Client: The target is the coenzyme PQQ biosynthesis protein PqqD from Streptococcus: MYTFSNNISWQKINDYIYIVNESTGQIYYLDHISKYIWEAIDNSIEISSVIQELSDTYNLNNAQLNKDVFSFLIELQKEGLLL

The starting nanobody is: QVQLQESGGGLVQAGGSLTLSCAVSGLTSSAYKVGWFRQAPGKEREFVAAIYSIDGSTYYTDSVKGRFTISRDNAKNTVFLQMNSLKPEDTAVYYCAAGRIINGPIPDDLSAYDYWGQGTQVTVSS

Modelled complex:
Amino acid sequence: MYTFSNNISWQKINDYIYIVNESTGQIYYLDHISKYIWEAIDNSIEISSVIQELSDTYNLNNAQLNKDVFSFLIELQKEGLLL
Amino acid sequence: QVQLQESGGGLVQAGGSLTLSCAVSGLTSSAYKVGWFRQAPGKEREFVAAIYSIDGSTYYTDSVKGRFTISRDNAKNTVFLQMNSLKPEDTAVYYCAAGRIINGPIPDDLSAYDYWGQGTQVTVSS
């Protein structure tokens, strides 16, 4: 469902994923769960499966997690990192 | 109602140590992170360290790695910042803050934190 923008580059360095929007030159970085979500998108894992795995792994409320994950994805789209 | 209260600031000589505490109340369960920020006179507030409540993962700005340690007590309502090998450049007001564990694509940004303490002064004399 989600696809990286064609105009970005990214790499994992130590504890972070660093992302450059090549159209704007803006640099971003992701840690912890946000990094995990990005990696899941890279591996073509469905967001519903990501939410379930996070809920199970960390014993988190599924409804709140769903809201937080989709809010994060919208932010990535707004910054031109996801289509 | 979320409240954060810092303590432990003070005057210390260069090379010395201080431990800051952040008492956290009103947060639900394990779905948050606590961070420390600092603001030197005339400068912008900058990220120092954070701890994620769900698994204890820690993150540090480069200038404090190896000198500062963020940790949490067993009851998970107090976060500590152990500051060793202090330098005059560490002089600042230190703030604790709490935010979401899933955050925007700049996790160290001020906007990634929703709740803030009032700050505690740390002064490192040469």
């Amino acid at each position: 469902m989600y696809t990286f923008s064609n105009n970005i580059s990214w790499q994992k360095i130590n504890d972070y994923i660093y992302i450059v929007n090549e159209s704007t030159g803006q640099i971003y970085y992701l840690d912890h769960i946000s990094k995990y979500i990005w990696e899941a998108i890279d591996n073509s894992i469905e967001i519903s499966s990501v939410i379930q795995e996070l809920s199970d792994t960390y014993n988190l409320n599924n409804a709140q997690l769903n809201k937080d994950v989709f809010s994060f994805l919208i932010e990535l789209q707004k910054e031109g990192l996801l289509l | 109602q979320v409240q954060l209260q810092e303590s432990g600031g003070g005057l210390v000589q260069a090379g010395g140590s201080l431990t800051l505490s952040c008492a956290v109340s009103g947060l639900t369960s394990s779905a948050y992170k606590v961070g420390w920020f600092r603001q030197a006179p005339g400068k912008e507030r900058e990220f120092v360290a954070a701890i994620y409540s769900i698994d204890g993962s820690t993150y540090y700005t480069d200038s404090v790695k190896g000198r500062f340690t963020i940790s949490r007590d067993n009851a998970k309502n107090t976060v500590f910042l152990q500051m060793n090998s202090l330098k005059p450049e560490d002089t600042a007001v230190y703030y604790c803050a709490a935010g979401r564990i899933i955050n925007g694509p700049i996790p160290d940004d001020l906007s990634a934190y929703d709740y803030w303490g009032q700050g505690t002064q740390v002064t490192v004399s040469s």

Consultant: All the structures and effects here are model predictions, untested by experiment.

Client: Numbering each chain sequentially, does the nanobody's S57Q with Y59I leave binding unchanged?

Consultant: No, predicted binding goes down. In CDR2, Y59 lies against the target's D15, Y16, D31 and H32 and hydrogen-bonds to the H32 backbone; isoleucine keeps only D15. Q57 gains a hydrogen bond to H32, which serine only grazed. Losing the tyrosine may outweigh that gain, though the changes come together. The starting design remains the parent.

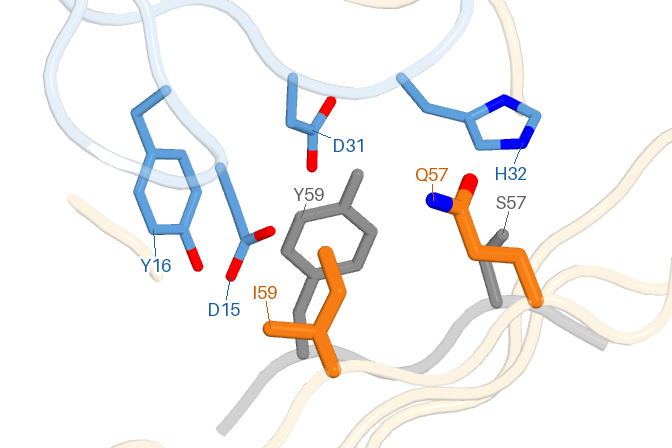
S57Q and Y59I near the target's D15, Y16, D31 and H32, with old side chains gray, new ones orange and target residues blue. The close-ups each come from a single predicted structure, whose polar contacts are dashed; the text goes by what most predictions agree on, which may be fewer bonds.

Client: Is binding diminished in the P107Y variant?

Consultant: Yes, sharply, by prediction. P107 in CDR3 rests on the target's Y29 and D31, and the variant cannot be placed reliably. Tyrosine may be too bulky, or the loop may need proline's rigidity.

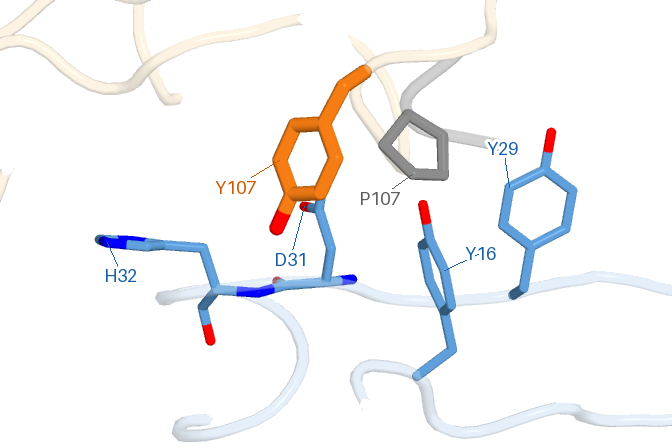
P107Y overlaid on the parent's pose, near target Y29 and D31.

Client: Verdict on I101P?

Consultant: Predicted to be very detrimental. I101 in CDR3 touches the target's hydrophobic I33. Proline leaves the binding position uncertain, perhaps because it restricts the backbone and removes its amide hydrogen.

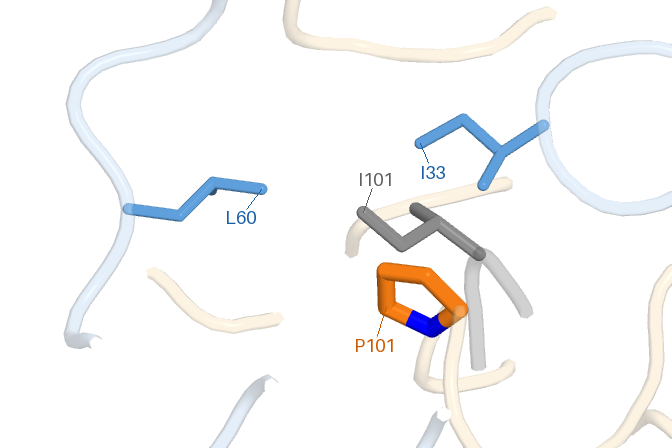
I101P superimposed on the parent's pose, beside target I33 and L60.

Client: Does A31I leave binding unchanged?

Consultant: No, computed binding falls steeply. A31 in CDR1 only brushes the target's L60, and no dependable complex emerges with isoleucine. Crowding is possible, but so faint a contact explains little.

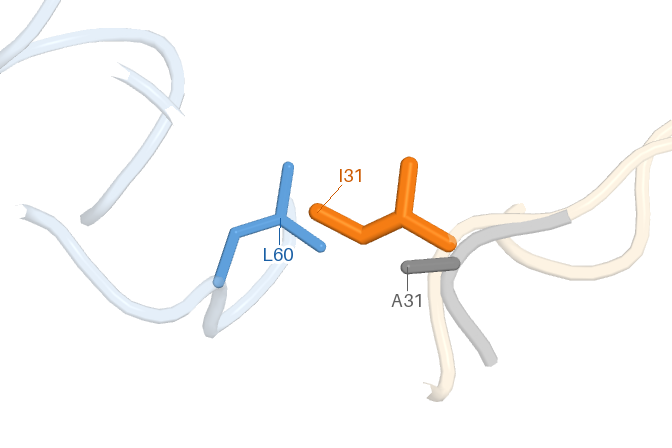
A31I laid over the parent's pose, next to target L60.

Client: Is binding diminished with I54A?

Consultant: Yes, greatly, in the model. I54 in CDR2 nestles against the target's H32, I33 and Y58. Alanine offers much less nonpolar surface to that patch, and the variant has no trustworthy placement.

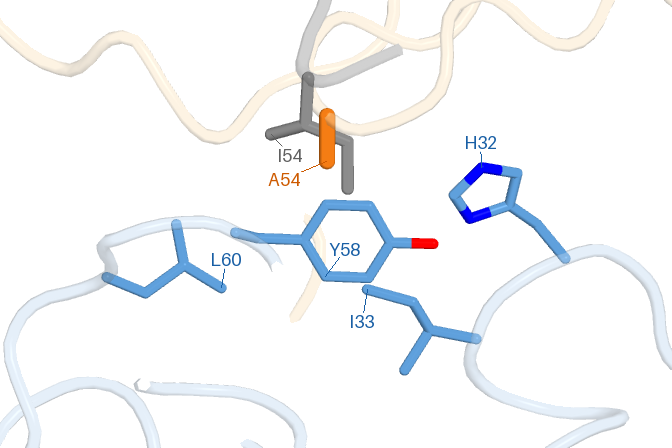
I54A on the parent's pose, with target H32, I33 and Y58.

Client: Verdict on Y59L with G104F?

Consultant: Strongly detrimental, as modelled. L59 keeps the target's D15 and Y16 but loses D31 and H32, hydrogen bond included. In CDR3, F104 reaches the target's E75 and E79, where glycine only skimmed L30, F72 and E75. The nanobody's P105 gains F72, while its I106 loses Y29. This step cannot apportion the loss between the changes.

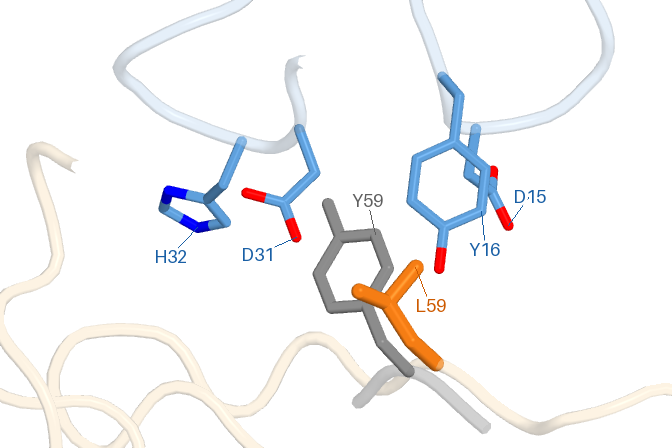
Y59L beside target D15, Y16, D31 and H32.

Client: Does I54S leave binding unchanged?

Consultant: No, it is expected to drop heavily, again without a credible complex. Small, polar serine seems a poor substitute for isoleucine against the target's I33 and the rings of H32 and Y58.

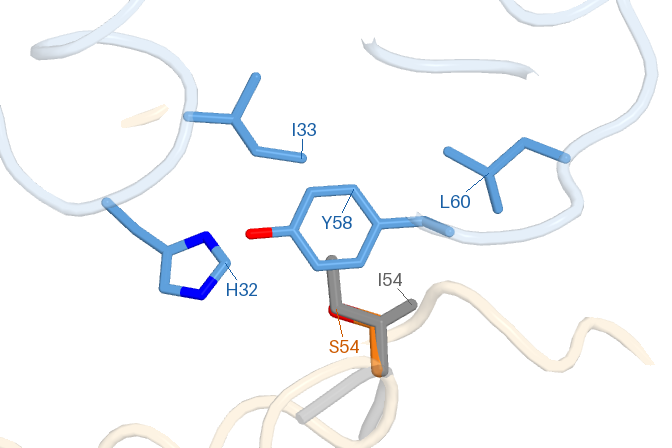
I54S overlaid on the parent's pose, near target H32, I33 and Y58.

Client: Is binding diminished when I106A and D108Q come together?

Consultant: Yes, severely, in the prediction. Both CDR3 residues lean on the target's Y29, and D108 hydrogen-bonds to it. The changes remove hydrophobic bulk and a negative charge; either could explain why the variant finds no clear position.

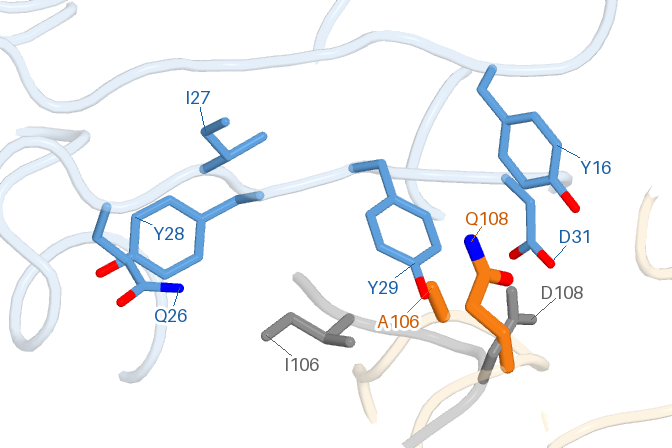
I106A and D108Q on the parent's pose, around target Y28 and Y29.

Client: Verdict on I54V?

Consultant: Predicted to be highly detrimental, with placement again unresolved. Valine keeps isoleucine's branching and is just one carbon shorter, so reach toward the target's H32, I33 and Y58 may matter.

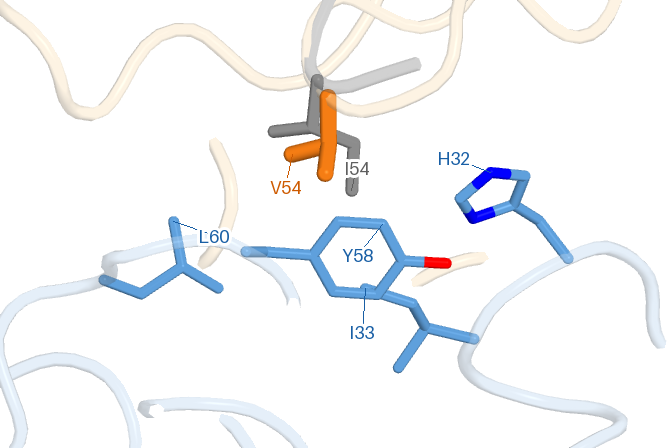
I54V superimposed on the parent's pose, facing target H32, I33 and Y58.

Client: Does G104L leave binding unchanged?

Consultant: No, predicted binding goes up. Where glycine has no side chain, leucine settles among the target's Y28, E75, L76, E79 and L81, probably covering nonpolar surface left unused. The nanobody's P105 trades Y28 and L76 for side-on contact with Y29, its P107 gains I27, and its Y59 loses D15. This becomes the parent.

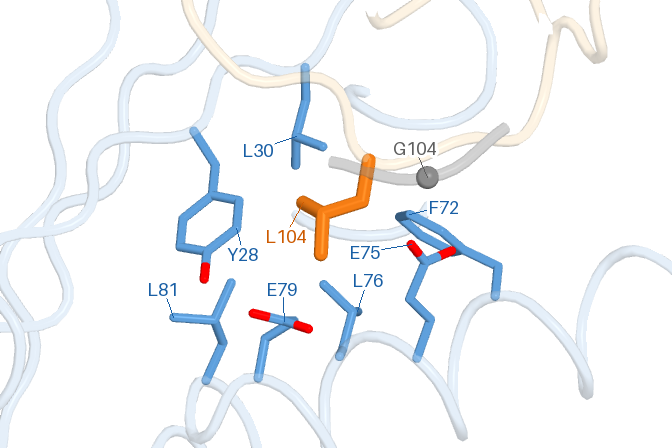
G104L among target Y28, E75, L76, E79 and L81.

Client: Is binding diminished in the I54L variant?

Consultant: Yes, markedly, as computed. The nanobody shifts on the target, and leucine makes only glancing contact with the target's I33 and L60. Since alanine, serine and valine also fare badly, the position appears to need isoleucine's particular shape as well as its size.

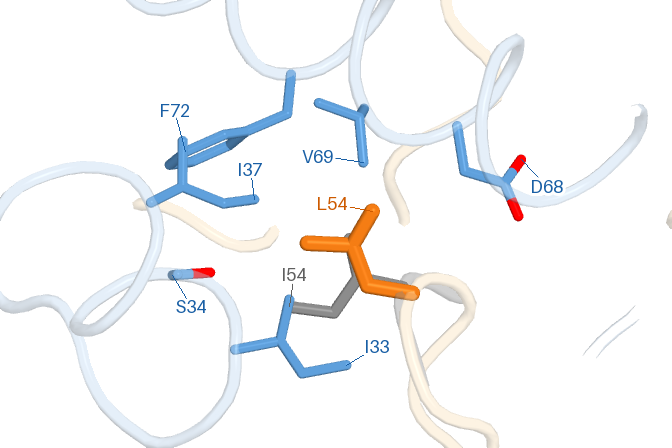
I54L with the parent laid onto the new pose, near target I33, S34 and F72.

Client: Verdict on I101W with I102L?

Consultant: Beneficial, the model predicts. In the parent, I101 touches the target's H32 and I33 and has a backbone hydrogen bond to S34. Tryptophan keeps only I33 of these, but reaches L60, L65 and D68 and hydrogen-bonds to D68. L102 retains I33, D68 and F72 and adds I37 and V69.

Elsewhere, the nanobody's R100 forms a salt bridge with the target's E75, and its I54 loses I33. Fuller coverage of the hydrophobic helical surface plausibly helps, though neither change can be credited alone. Both carry forward.

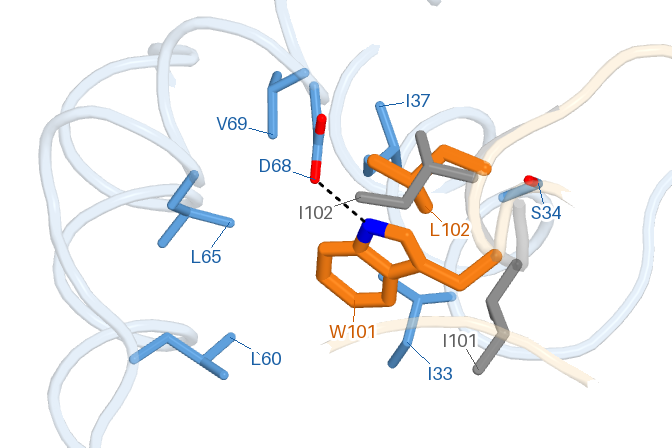
I101W and I102L against target I33, I37, L60, L65, D68 and V69.

Client: Does D109S leave binding unchanged?

Consultant: No, modelled binding goes up. D109 in CDR3 hydrogen-bonds to the target's Y29 in this parent, whereas serine scarcely reaches it; the nanobody's Y59 gains contact with H32. The contacts do not clearly explain the gain, though shedding a negative charge near an acidic surface might help. S109 joins the parent.

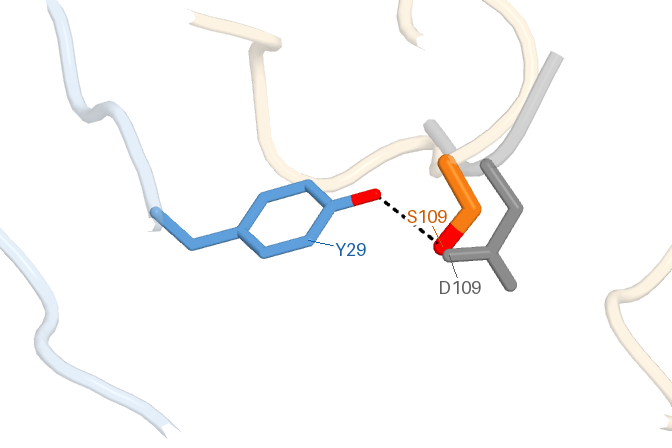
D109S beside target Y29.

Client: Is binding diminished with Y52N?

Consultant: Yes, substantially, by prediction. Y52 in CDR2 covers the target's D31 and H32 and hydrogen-bonds to D31; the shorter asparagine makes no lasting contact. The nanobody's D55 also loses its hydrogen bonds to H32 and Y58. Its Y59 picks up one to D31, apparently too little to replace the ring.

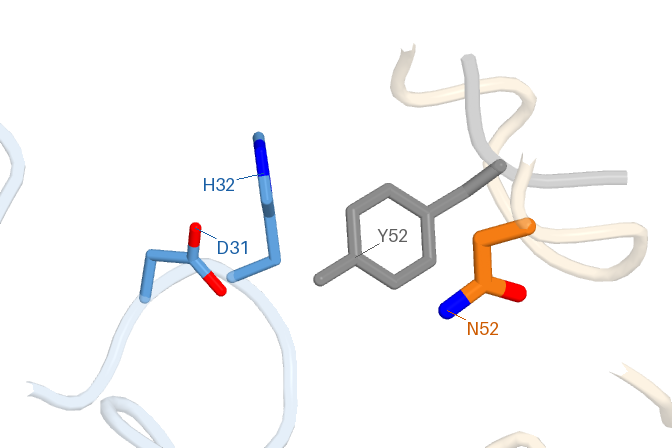
Y52N near target D31 and H32.

Client: Verdict on Y59F?

Consultant: Detrimental, as predicted. Removing just the hydroxyl costs the hydrogen bond to the target's H32 backbone, and the ring no longer holds steadily against D15, Y16, D31 or H32. The nanobody's D55 loses its bond to Y58, although its S29 gains one to D68. The hydroxyl probably anchors the ring, consistent with the steps containing Y59I and Y59L.

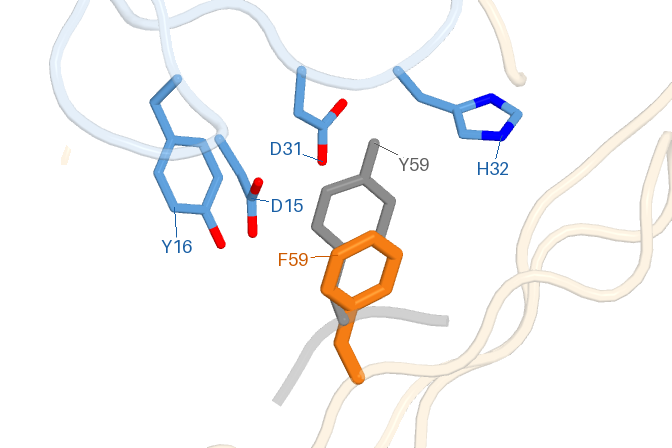
Y59F facing target D15, Y16, D31 and H32.

Client: Does Y52W with D55S leave binding unchanged?

Consultant: No, computed binding drops sharply, and no reliable arrangement is found. Tryptophan lacks Y52's hydroxyl for bonding to the target's D31, and serine may fall short of H32 and Y58, both hydrogen-bond partners of D55 in CDR2. Either change could be responsible.

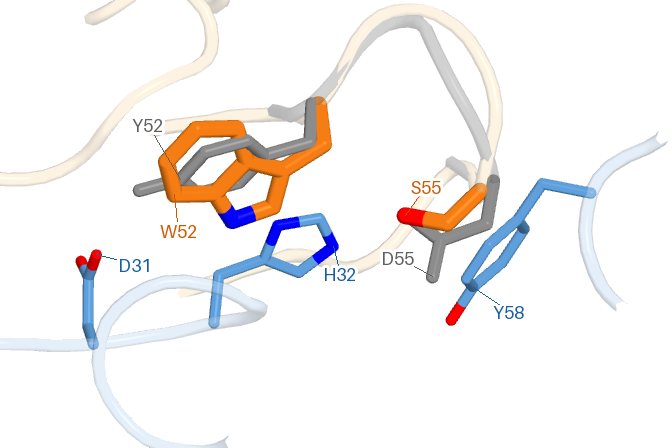
Y52W and D55S on the parent's pose, near target D31, H32 and Y58.

Client: Is binding diminished with R100N and L104V?

Consultant: Yes, greatly, in the model. Neutral N100 loses the salt bridge to the target's E75 and has no stable contact. V104 keeps Y28, E75 and L76, adding F72 and a backbone hydrogen bond to E75, but no longer reaches E79 or L81. Lost charge pairing and shorter reach may both contribute.

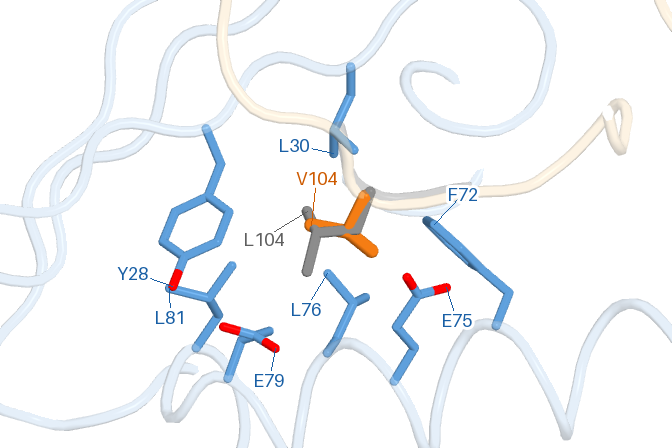
L104V among target Y28, F72, E75, L76, E79 and L81.

Client: Which design comes out best?

Consultant: The parent carrying I101W, I102L, G104L and D109S, which has a confidently modelled interface and is predicted to bind far better than the start: QVQLQESGGGLVQAGGSLTLSCAVSGLTSSAYKVGWFRQAPGKEREFVAAIYSIDGSTYYTDSVKGRFTISRDNAKNTVFLQMNSLKPEDTAVYYCAAGRWLNLPIPDSLSAYDYWGQGTQVTVSS

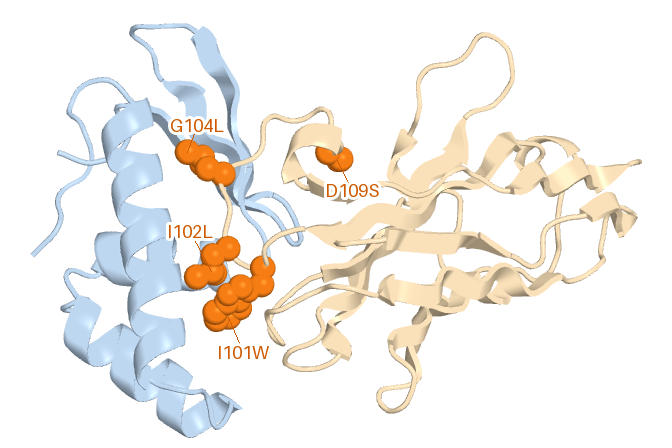
The final complex, with the target pale blue, the nanobody pale orange and changed side chains as orange spheres.

Client: What does this target want from a binder?

Consultant: In CDR3, the predictions favor substantial hydrophobic side chains: L104 against the target's Y28, L76 and L81, and W101 with L102 across its I33, I37, L65, V69 and F72. W101 also bonds to the target's D68, and positively charged R100 pairs with E75. The backbones of N103 and P105 bond to the target's S34 and Y29, and position 109 does better as serine than aspartate.

In CDR2, they favor tyrosines at 52 and 59 and aspartate at 55, hydrogen-bonding around the target's D31, H32 and Y58, with isoleucine at 54 against Y58 and L60.

They argue against even close substitutes for I54 or Y59, asparagine at 52, proline at 101, and the bulkier A31I and P107Y. The pairs I106A with D108Q, Y52W with D55S, and R100N with L104V are also disfavored, though their individual effects remain unknown.